Substitutions in a nanobody directed at a putative Se/S carrier protein-like domain

The target was a putative Se/S carrier protein-like domain-containing protein from Eubacteriales.

Target sequence: MPEYVVLFYTHSGAIKFDRKAKKKGCRAELMPVPRKLSSNCGVSAKIQLDGSIHELIDDEIEKIYLICEKEYQLTYSHE

Starting nanobody (VHH), numbered sequentially along the chain: QVQLVESGGGLVQAGDSLRLSCAASGRISSRLNMAWFRQAPGKEREFVAAINSRGTTTYYADSVRGRFTISKDNAKNTVNLRMNSLKSEDTAIYYCAATLLLLEGGPYDESLYPYWGQGTQVTVSS

In silico complex, binder last:
Amino acid sequence: MPEYVVLFYTHSGAIKFDRKAKKKGCRAELMPVPRKLSSNCGVSAKIQLDGSIHELIDDEIEKIYLICEKEYQLTYSHE
Amino acid sequence: QVQLVESGGGLVQAGDSLRLSCAASGRISSRLNMAWFRQAPGKEREFVAAINSRGTTTYYADSVRGRFTISKDNAKNTVNLRMNSLKSEDTAIYYCAATLLLLEGGPYDESLYPYWGQGTQVTVSS
């Protein structure tokens, strides 16, 4: 099951994502942004899902990385 | 809500050229990475070509490389597929598809694309 790290422009964006994930039956873990990554805010979400991460994208999301063998592959960037 | 509308399909002779267009509309349409897939009768849908939202990076299936050219008109949010040297094996329904996800990991998998057009028929007679 693919696993992702989601970065946000604001802390409120992370909270919105957490609620949206629950609504779709997924569980997100809010956590500090991993050291290898940088973000406009200090909170990220880790999420594992069998479906498309595309369904969870909104304007508060800055970037999404796929976790692949302890590395991060960028798979979405708002800009 | 994203809508994709294909046009330009038709009946042509082998060796002819044809241009397909896909117009994207909706709030996020300017940020979409876009692709063409095709499905021949009795076969699974297959990747043809893709282009990123800026129009700067293109991808092609080996079977069409050198014959087909994908391009994007950013002002109109329209992607074009110019198909030259058409063969009977190019006969298929051609579908436009779109995603906000980056194409660098490989544009080939249908599951990358949540948005699809209704398709346009291309028939190449010999």

All structures and effects on binding described here were computed, and none was measured.

In step 1, the swap L101F in the binder's CDR3 was predicted to weaken binding greatly. Leucine had rested against target I53 and H54, whereas the phenylalanine variant could not be placed reliably on the target, leaving no contacts to explain the result. The starting design remained the parent, the design on which the next swap was made.

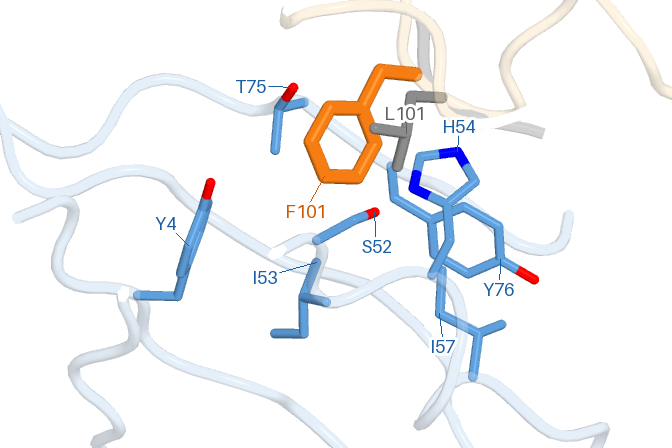
L101F, with the old side chain in gray, the new one in orange and target Y4, S52, I53, H54, I57, T75 and Y76 in blue. Here and below, any dashes link polar atoms that lie close in one sampled model; some don't hold up in repeat predictions, and the text doesn't count them.

Step 2, T99Y in CDR3, was strongly disfavored by the calculation. Threonine had only grazed target H54, and tyrosine gave no dependable binding arrangement. A large ring may not fit where the short threonine sat. The parent was kept.

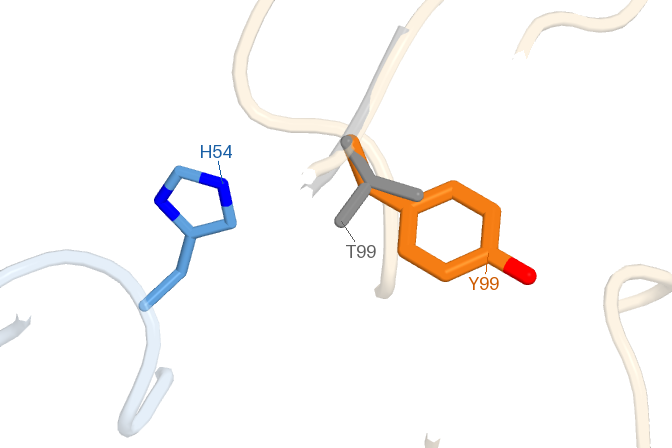
T99Y, overlaid on the parent's pose, beside target H54.

Step 3 introduced G105I in CDR3, and predicted binding was improved. Glycine, lacking a side chain, had scarcely reached target Q73; isoleucine packed against both Q73 and T75 on a target strand. The added nonpolar surface probably outweighed the packing lost between binder L101 and target I53 and between binder L102 and target Y76. This variant became the parent.

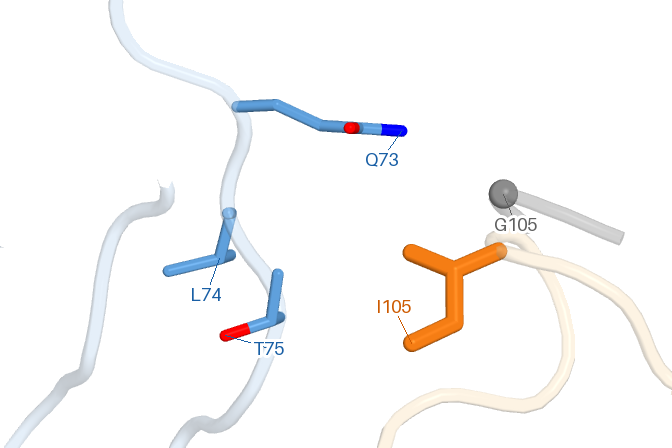
G105I with target Q73, L74 and T75.

With Y115N in CDR3, in step 4, predicted binding was much weaker. The tyrosine had lain against H54 in a target helix, which asparagine hardly touched. A short amide presumably could not replace the broad face that an aromatic ring offers a histidine. The swap was discarded.

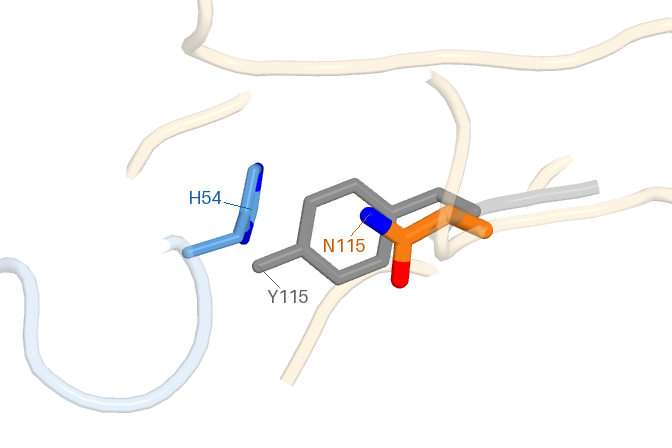
Y115N beside target H54.

Step 5, R31S in CDR1, was computed to be highly unfavorable. Arginine had formed a salt bridge with target D59, hydrogen-bonded to Y76 and leaned on H78; serine, apparently too short, made no lasting contact. Binder R27 also lost its salt bridge to target D59. New hydrogen bonds from binder S53 and T99 to target E79 and H54, respectively, did not compensate, and R31 stayed.

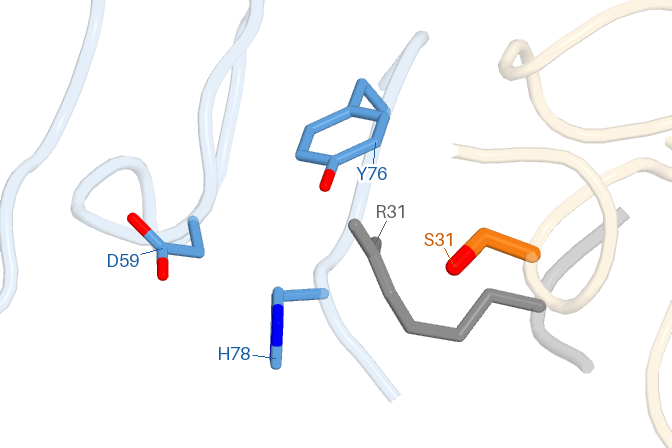
R31S with target D59, Y76 and H78.

In step 6, L102F in CDR3 was predicted to weaken binding. Both residues packed against target L74 and T75 and shared a main-chain hydrogen bond with T75. Phenylalanine also reached target Y76, and binder L101 regained target I53, so the contacts did not account for the decline. Leucine was retained.

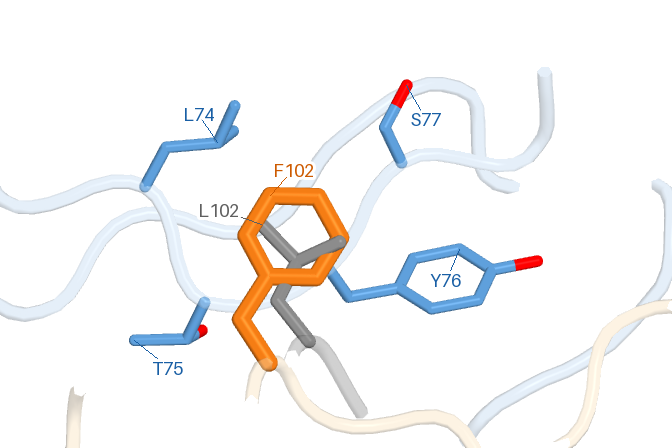
L102F with target L74, T75, Y76 and S77.

Step 7 combined swaps in CDR1 and CDR3, I28M/L101F, and predicted binding was stronger. M28 lay against target D58, where isoleucine had made no persistent contact. F101 covered target I53, H54 and T75, spanning helix and strand, where leucine had met only H54. Binder R27 traded its salt bridge with target D59 for hydrogen bonds to the backbone of H54 and I57, and binder R31 gained one to the backbone of target S77. Neither swap could be credited alone from this step, and the contrast with step 1 suggested that F101 depended on its background, which now included M28 and I105. Both swaps were carried forward.

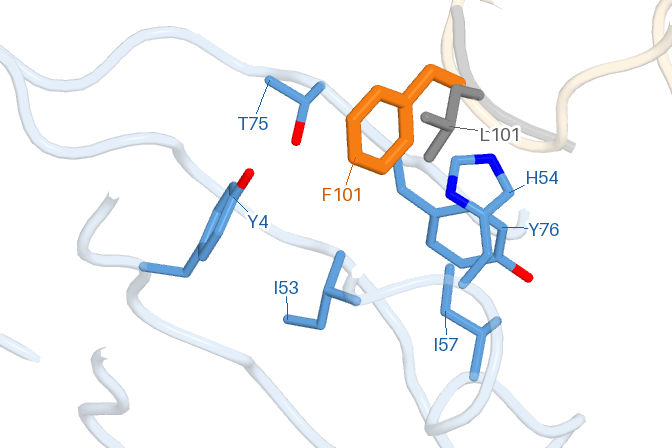
L101F with target Y4, I53, H54, I57, T75 and Y76.

Y115P, in step 8, greatly reduced predicted binding. Proline held no stable contact in place of the tyrosine's packing against target H54, and its constrained backbone may also have disturbed the loop. Although binder M28 reached target I57, binder R31 lost its hydrogen bond to target Y76, and binder R27 approached the likewise positive target K20. The parent stood.

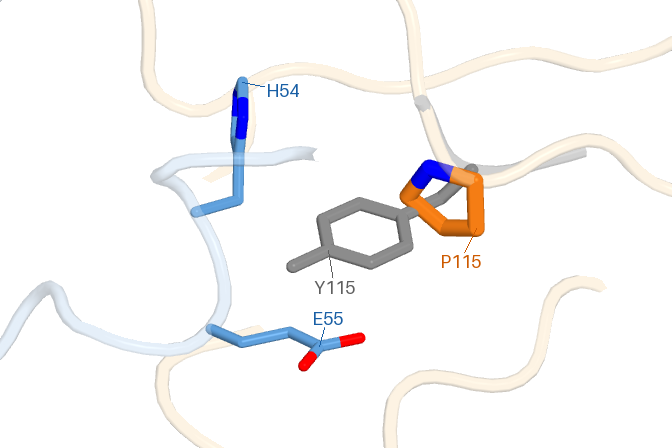
Y115P with target H54 and E55.

Step 9 made the neighboring CDR3 swap P114Y, which was favored by the calculation. Proline had contacted only target H54. Tyrosine extended along the target helix over G51, S52, H54 and E55 and hydrogen-bonded to E55. A broad ring bearing a hydroxyl plausibly suited this partly polar surface, even though binder R27 came near the like charge of target K20. This variant became the parent.

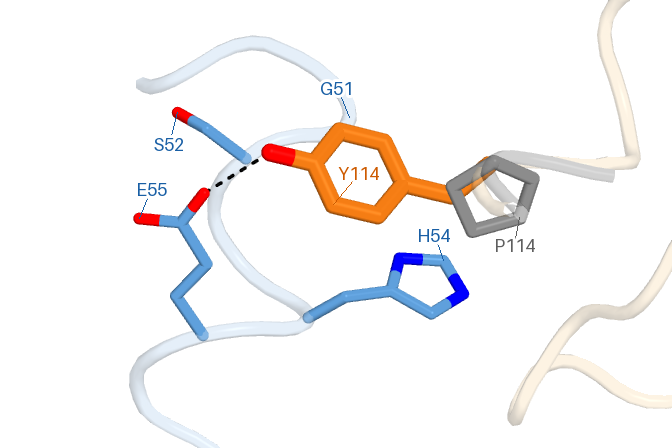
P114Y with target G51, S52, H54 and E55.

In step 10, the CDR3 pair L100I/L102V was computed to be very unfavorable. I100 preserved the leucine's backbone hydrogen bond to target H54 and its packing against H54, I57 and Y76. V102 kept its main-chain bond and packing with target T75 but lost L74. Shorter reach at 102, or branching near the backbone at either position, may have been responsible. Neither swap was kept.

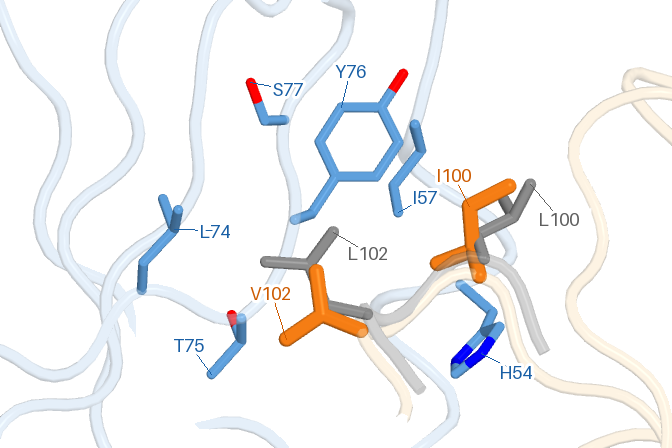
L100I/L102V with target H54, I57, L74, T75, Y76 and S77.

Step 11 tested T99Y/Y115Q, and predicted binding was far weaker. In the parent, T99 hydrogen-bonded to target H54 and Y115 packed against it; the variant had no reliable placement. The result echoed steps 2 and 4, but the two effects could not be separated. The pair was dropped.

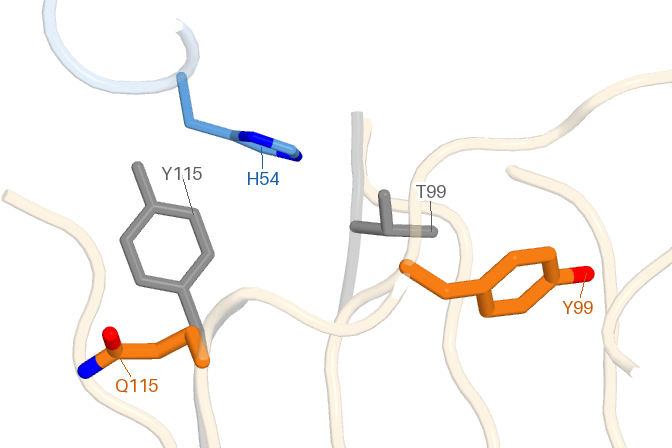
T99Y/Y115Q, overlaid on the parent's pose, beside target H54.

L100Y/Y114K, in step 12, was disfavored by the calculation. Y100 retained the leucine's contacts, while K114 touched target S52 and H54 but gave up G51 and E55, forming no salt bridge with E55 despite its positive charge. Binder Y115 gained a hydrogen bond to target E55, and binder R27 lost its bonds to the backbone of target H54 and E55. Thinner coverage of the helix may have contributed, as may the bulkier residue at 100. The parent was unchanged.

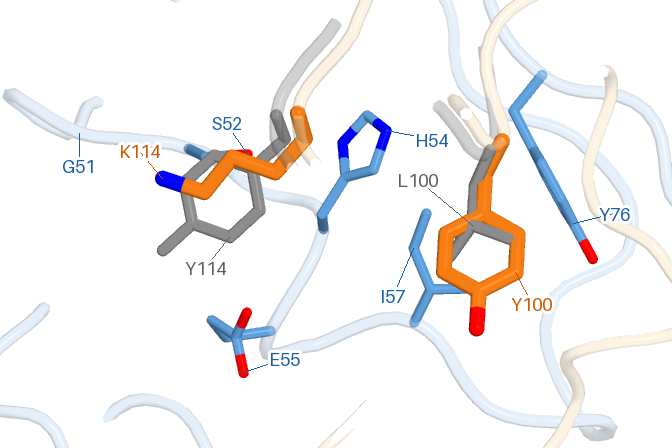
L100Y/Y114K with target G51, S52, H54, E55, I57 and Y76.

Step 13, the reversion F101L, was predicted to weaken binding. Phenylalanine by then contacted target Y4, I53, H54 and T75, of which leucine kept only H54. Binder Y114 gained a hydrogen bond to target S52, but those from binder T99 to target H54 and from binder R27 to the backbone of target H54 and E55 disappeared. This single swap isolated a predicted benefit of the ring in this background, unlike that of step 1, and F101 stayed.

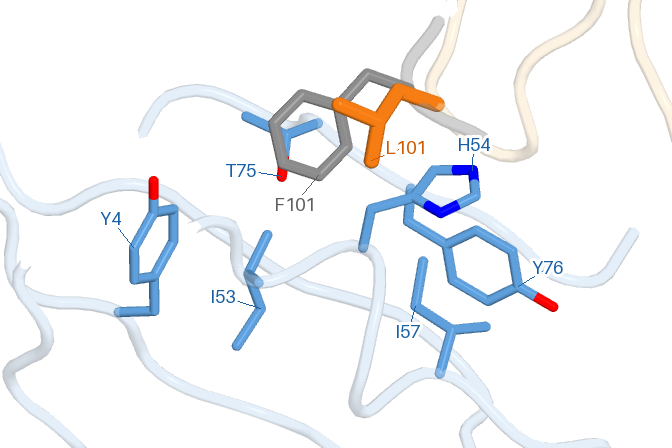
F101L with target Y4, I53, H54, I57, T75 and Y76.

After R27L in CDR1, in step 14, predicted binding was essentially unchanged. Arginine had hydrogen-bonded to the backbone of target H54, E55 and I57 and packed against E55, while leucine made no sustained contact. Relief of repulsion from target K20 may have offset those losses. The parent, with R27, was retained.

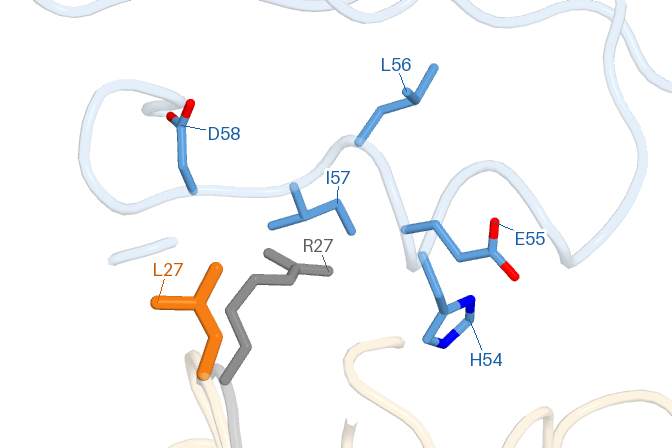
R27L with target H54, E55, L56, I57 and D58.

Step 15, Y115D, was heavily disfavored by the calculation. Aspartate lost the tyrosine's contact with target H54. Binder F101 also parted from target Y4, and binder Y114 lost its hydrogen bond to target E55, although binder R27 moved clear of target K20. The ring at 115 thus seemed to support nearby contacts as well as its own, and it was kept.

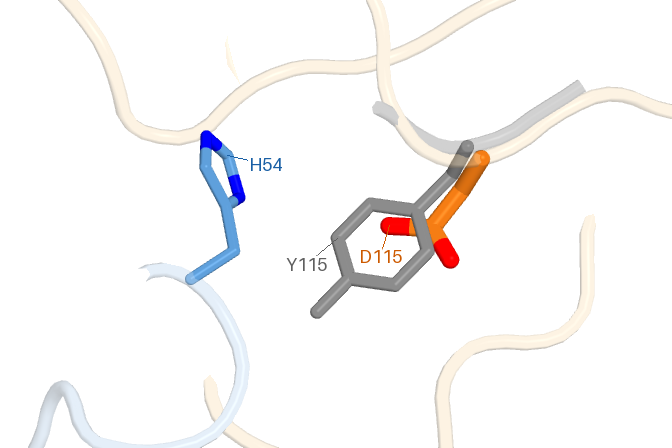
Y115D beside target H54.

With F101S, in step 16, predicted binding was sharply reduced. Serine merely brushed target H54 and T75 and left Y4 and I53 altogether. Binder Y114 lost target G51, and binder R27 drew away from target K20 and the E55 backbone. A small polar side chain apparently filled this site even less well than leucine had. The swap was not adopted.

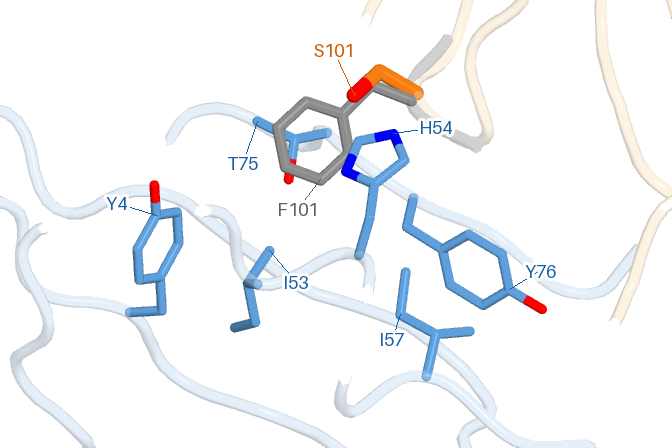
F101S with target Y4, I53, H54, I57, T75 and Y76.

Step 17, L100D/Y114F, was predicted to weaken binding substantially. D100 kept target I57 but lost H54 and Y76, and F114, lacking the hydroxyl, kept only target H54. Hydrogen bonds from binder R27 to the backbone of target H54 and E55, and from binder R31 to target Y76, were also lost. A carboxylate in a largely nonpolar site was a likely cost, though neither swap was tested alone. Both were discarded.

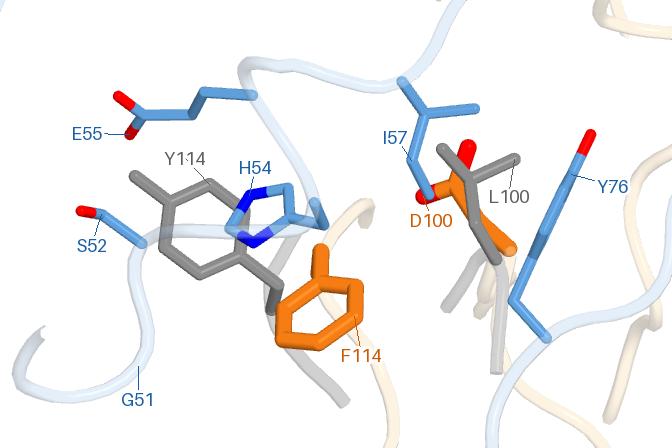
L100D/Y114F with target G51, S52, H54, E55, I57 and Y76.

In step 18, L100Q was computed to be strongly unfavorable. Glutamine still lay against target I57 and Y76 but lost both the packing and the backbone hydrogen bond with H54. Binder R27 withdrew from target K20 and from the backbone of H54 and E55. A polar amide appeared to be a poor substitute for leucine between helix and strand, and the parent was kept.

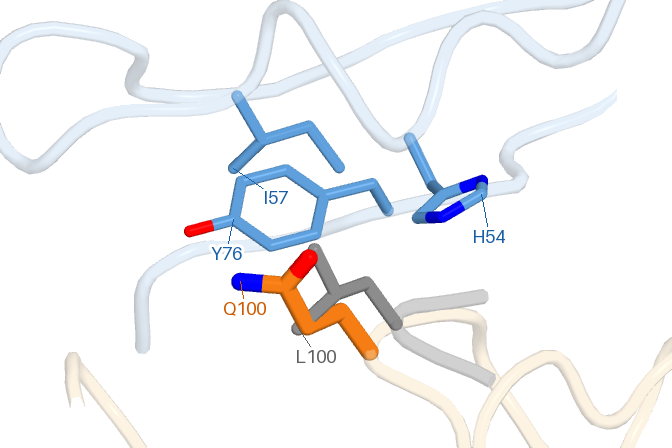
L100Q with target H54, I57 and Y76.

The best design overall was the parent established in step 9, carrying I28M/L101F/G105I/P114Y. Its predicted binding was much stronger than that of the starting nanobody, and its interface was modelled with confidence.

Final sequence: QVQLVESGGGLVQAGDSLRLSCAASGRMSSRLNMAWFRQAPGKEREFVAAINSRGTTTYYADSVRGRFTISKDNAKNTVNLRMNSLKSEDTAIYYCAATLFLLEIGPYDESLYYYWGQGTQVTVSS

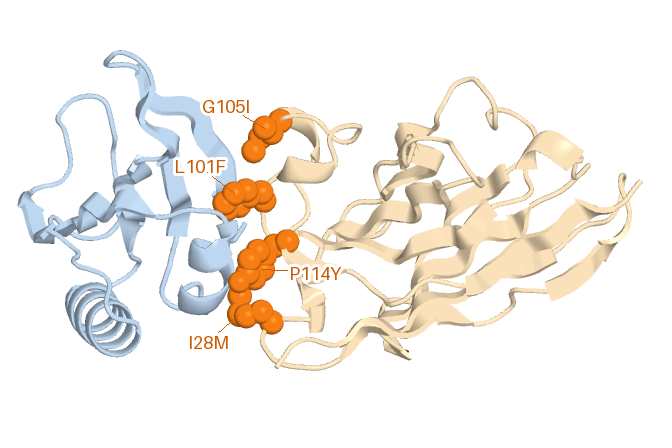
The whole final complex, with the target in pale blue, the binder in pale orange and side chains that differ from the start as orange spheres.

Taken together, the predictions favored a CDR3 that surrounded target H54 and laid nonpolar side chains along the target strand around T75. On the binder, this meant leucine at 100 against target H54, I57 and Y76; phenylalanine at 101 between helix and strand, though only in backgrounds containing M28 and I105; leucine at 102, with its main-chain bond to target T75; and isoleucine rather than glycine at 105. Tyrosines at binder 114 and 115 covered the target helix, with the small T99 hydrogen-bonding to it. In CDR1, the long, hydrogen-bonding R31 was favored, whereas R27 was replaceable by leucine and the separate contribution of M28 remained unknown.

The calculations disfavored tyrosine at binder 99, glutamine at 100, serine at 31 or 101, phenylalanine at 102 and every nonaromatic replacement tried at 115. They also disfavored paired swaps that put aspartate at 100, removed the tyrosine at 114, or exchanged leucines 100 and 102 for beta-branched residues.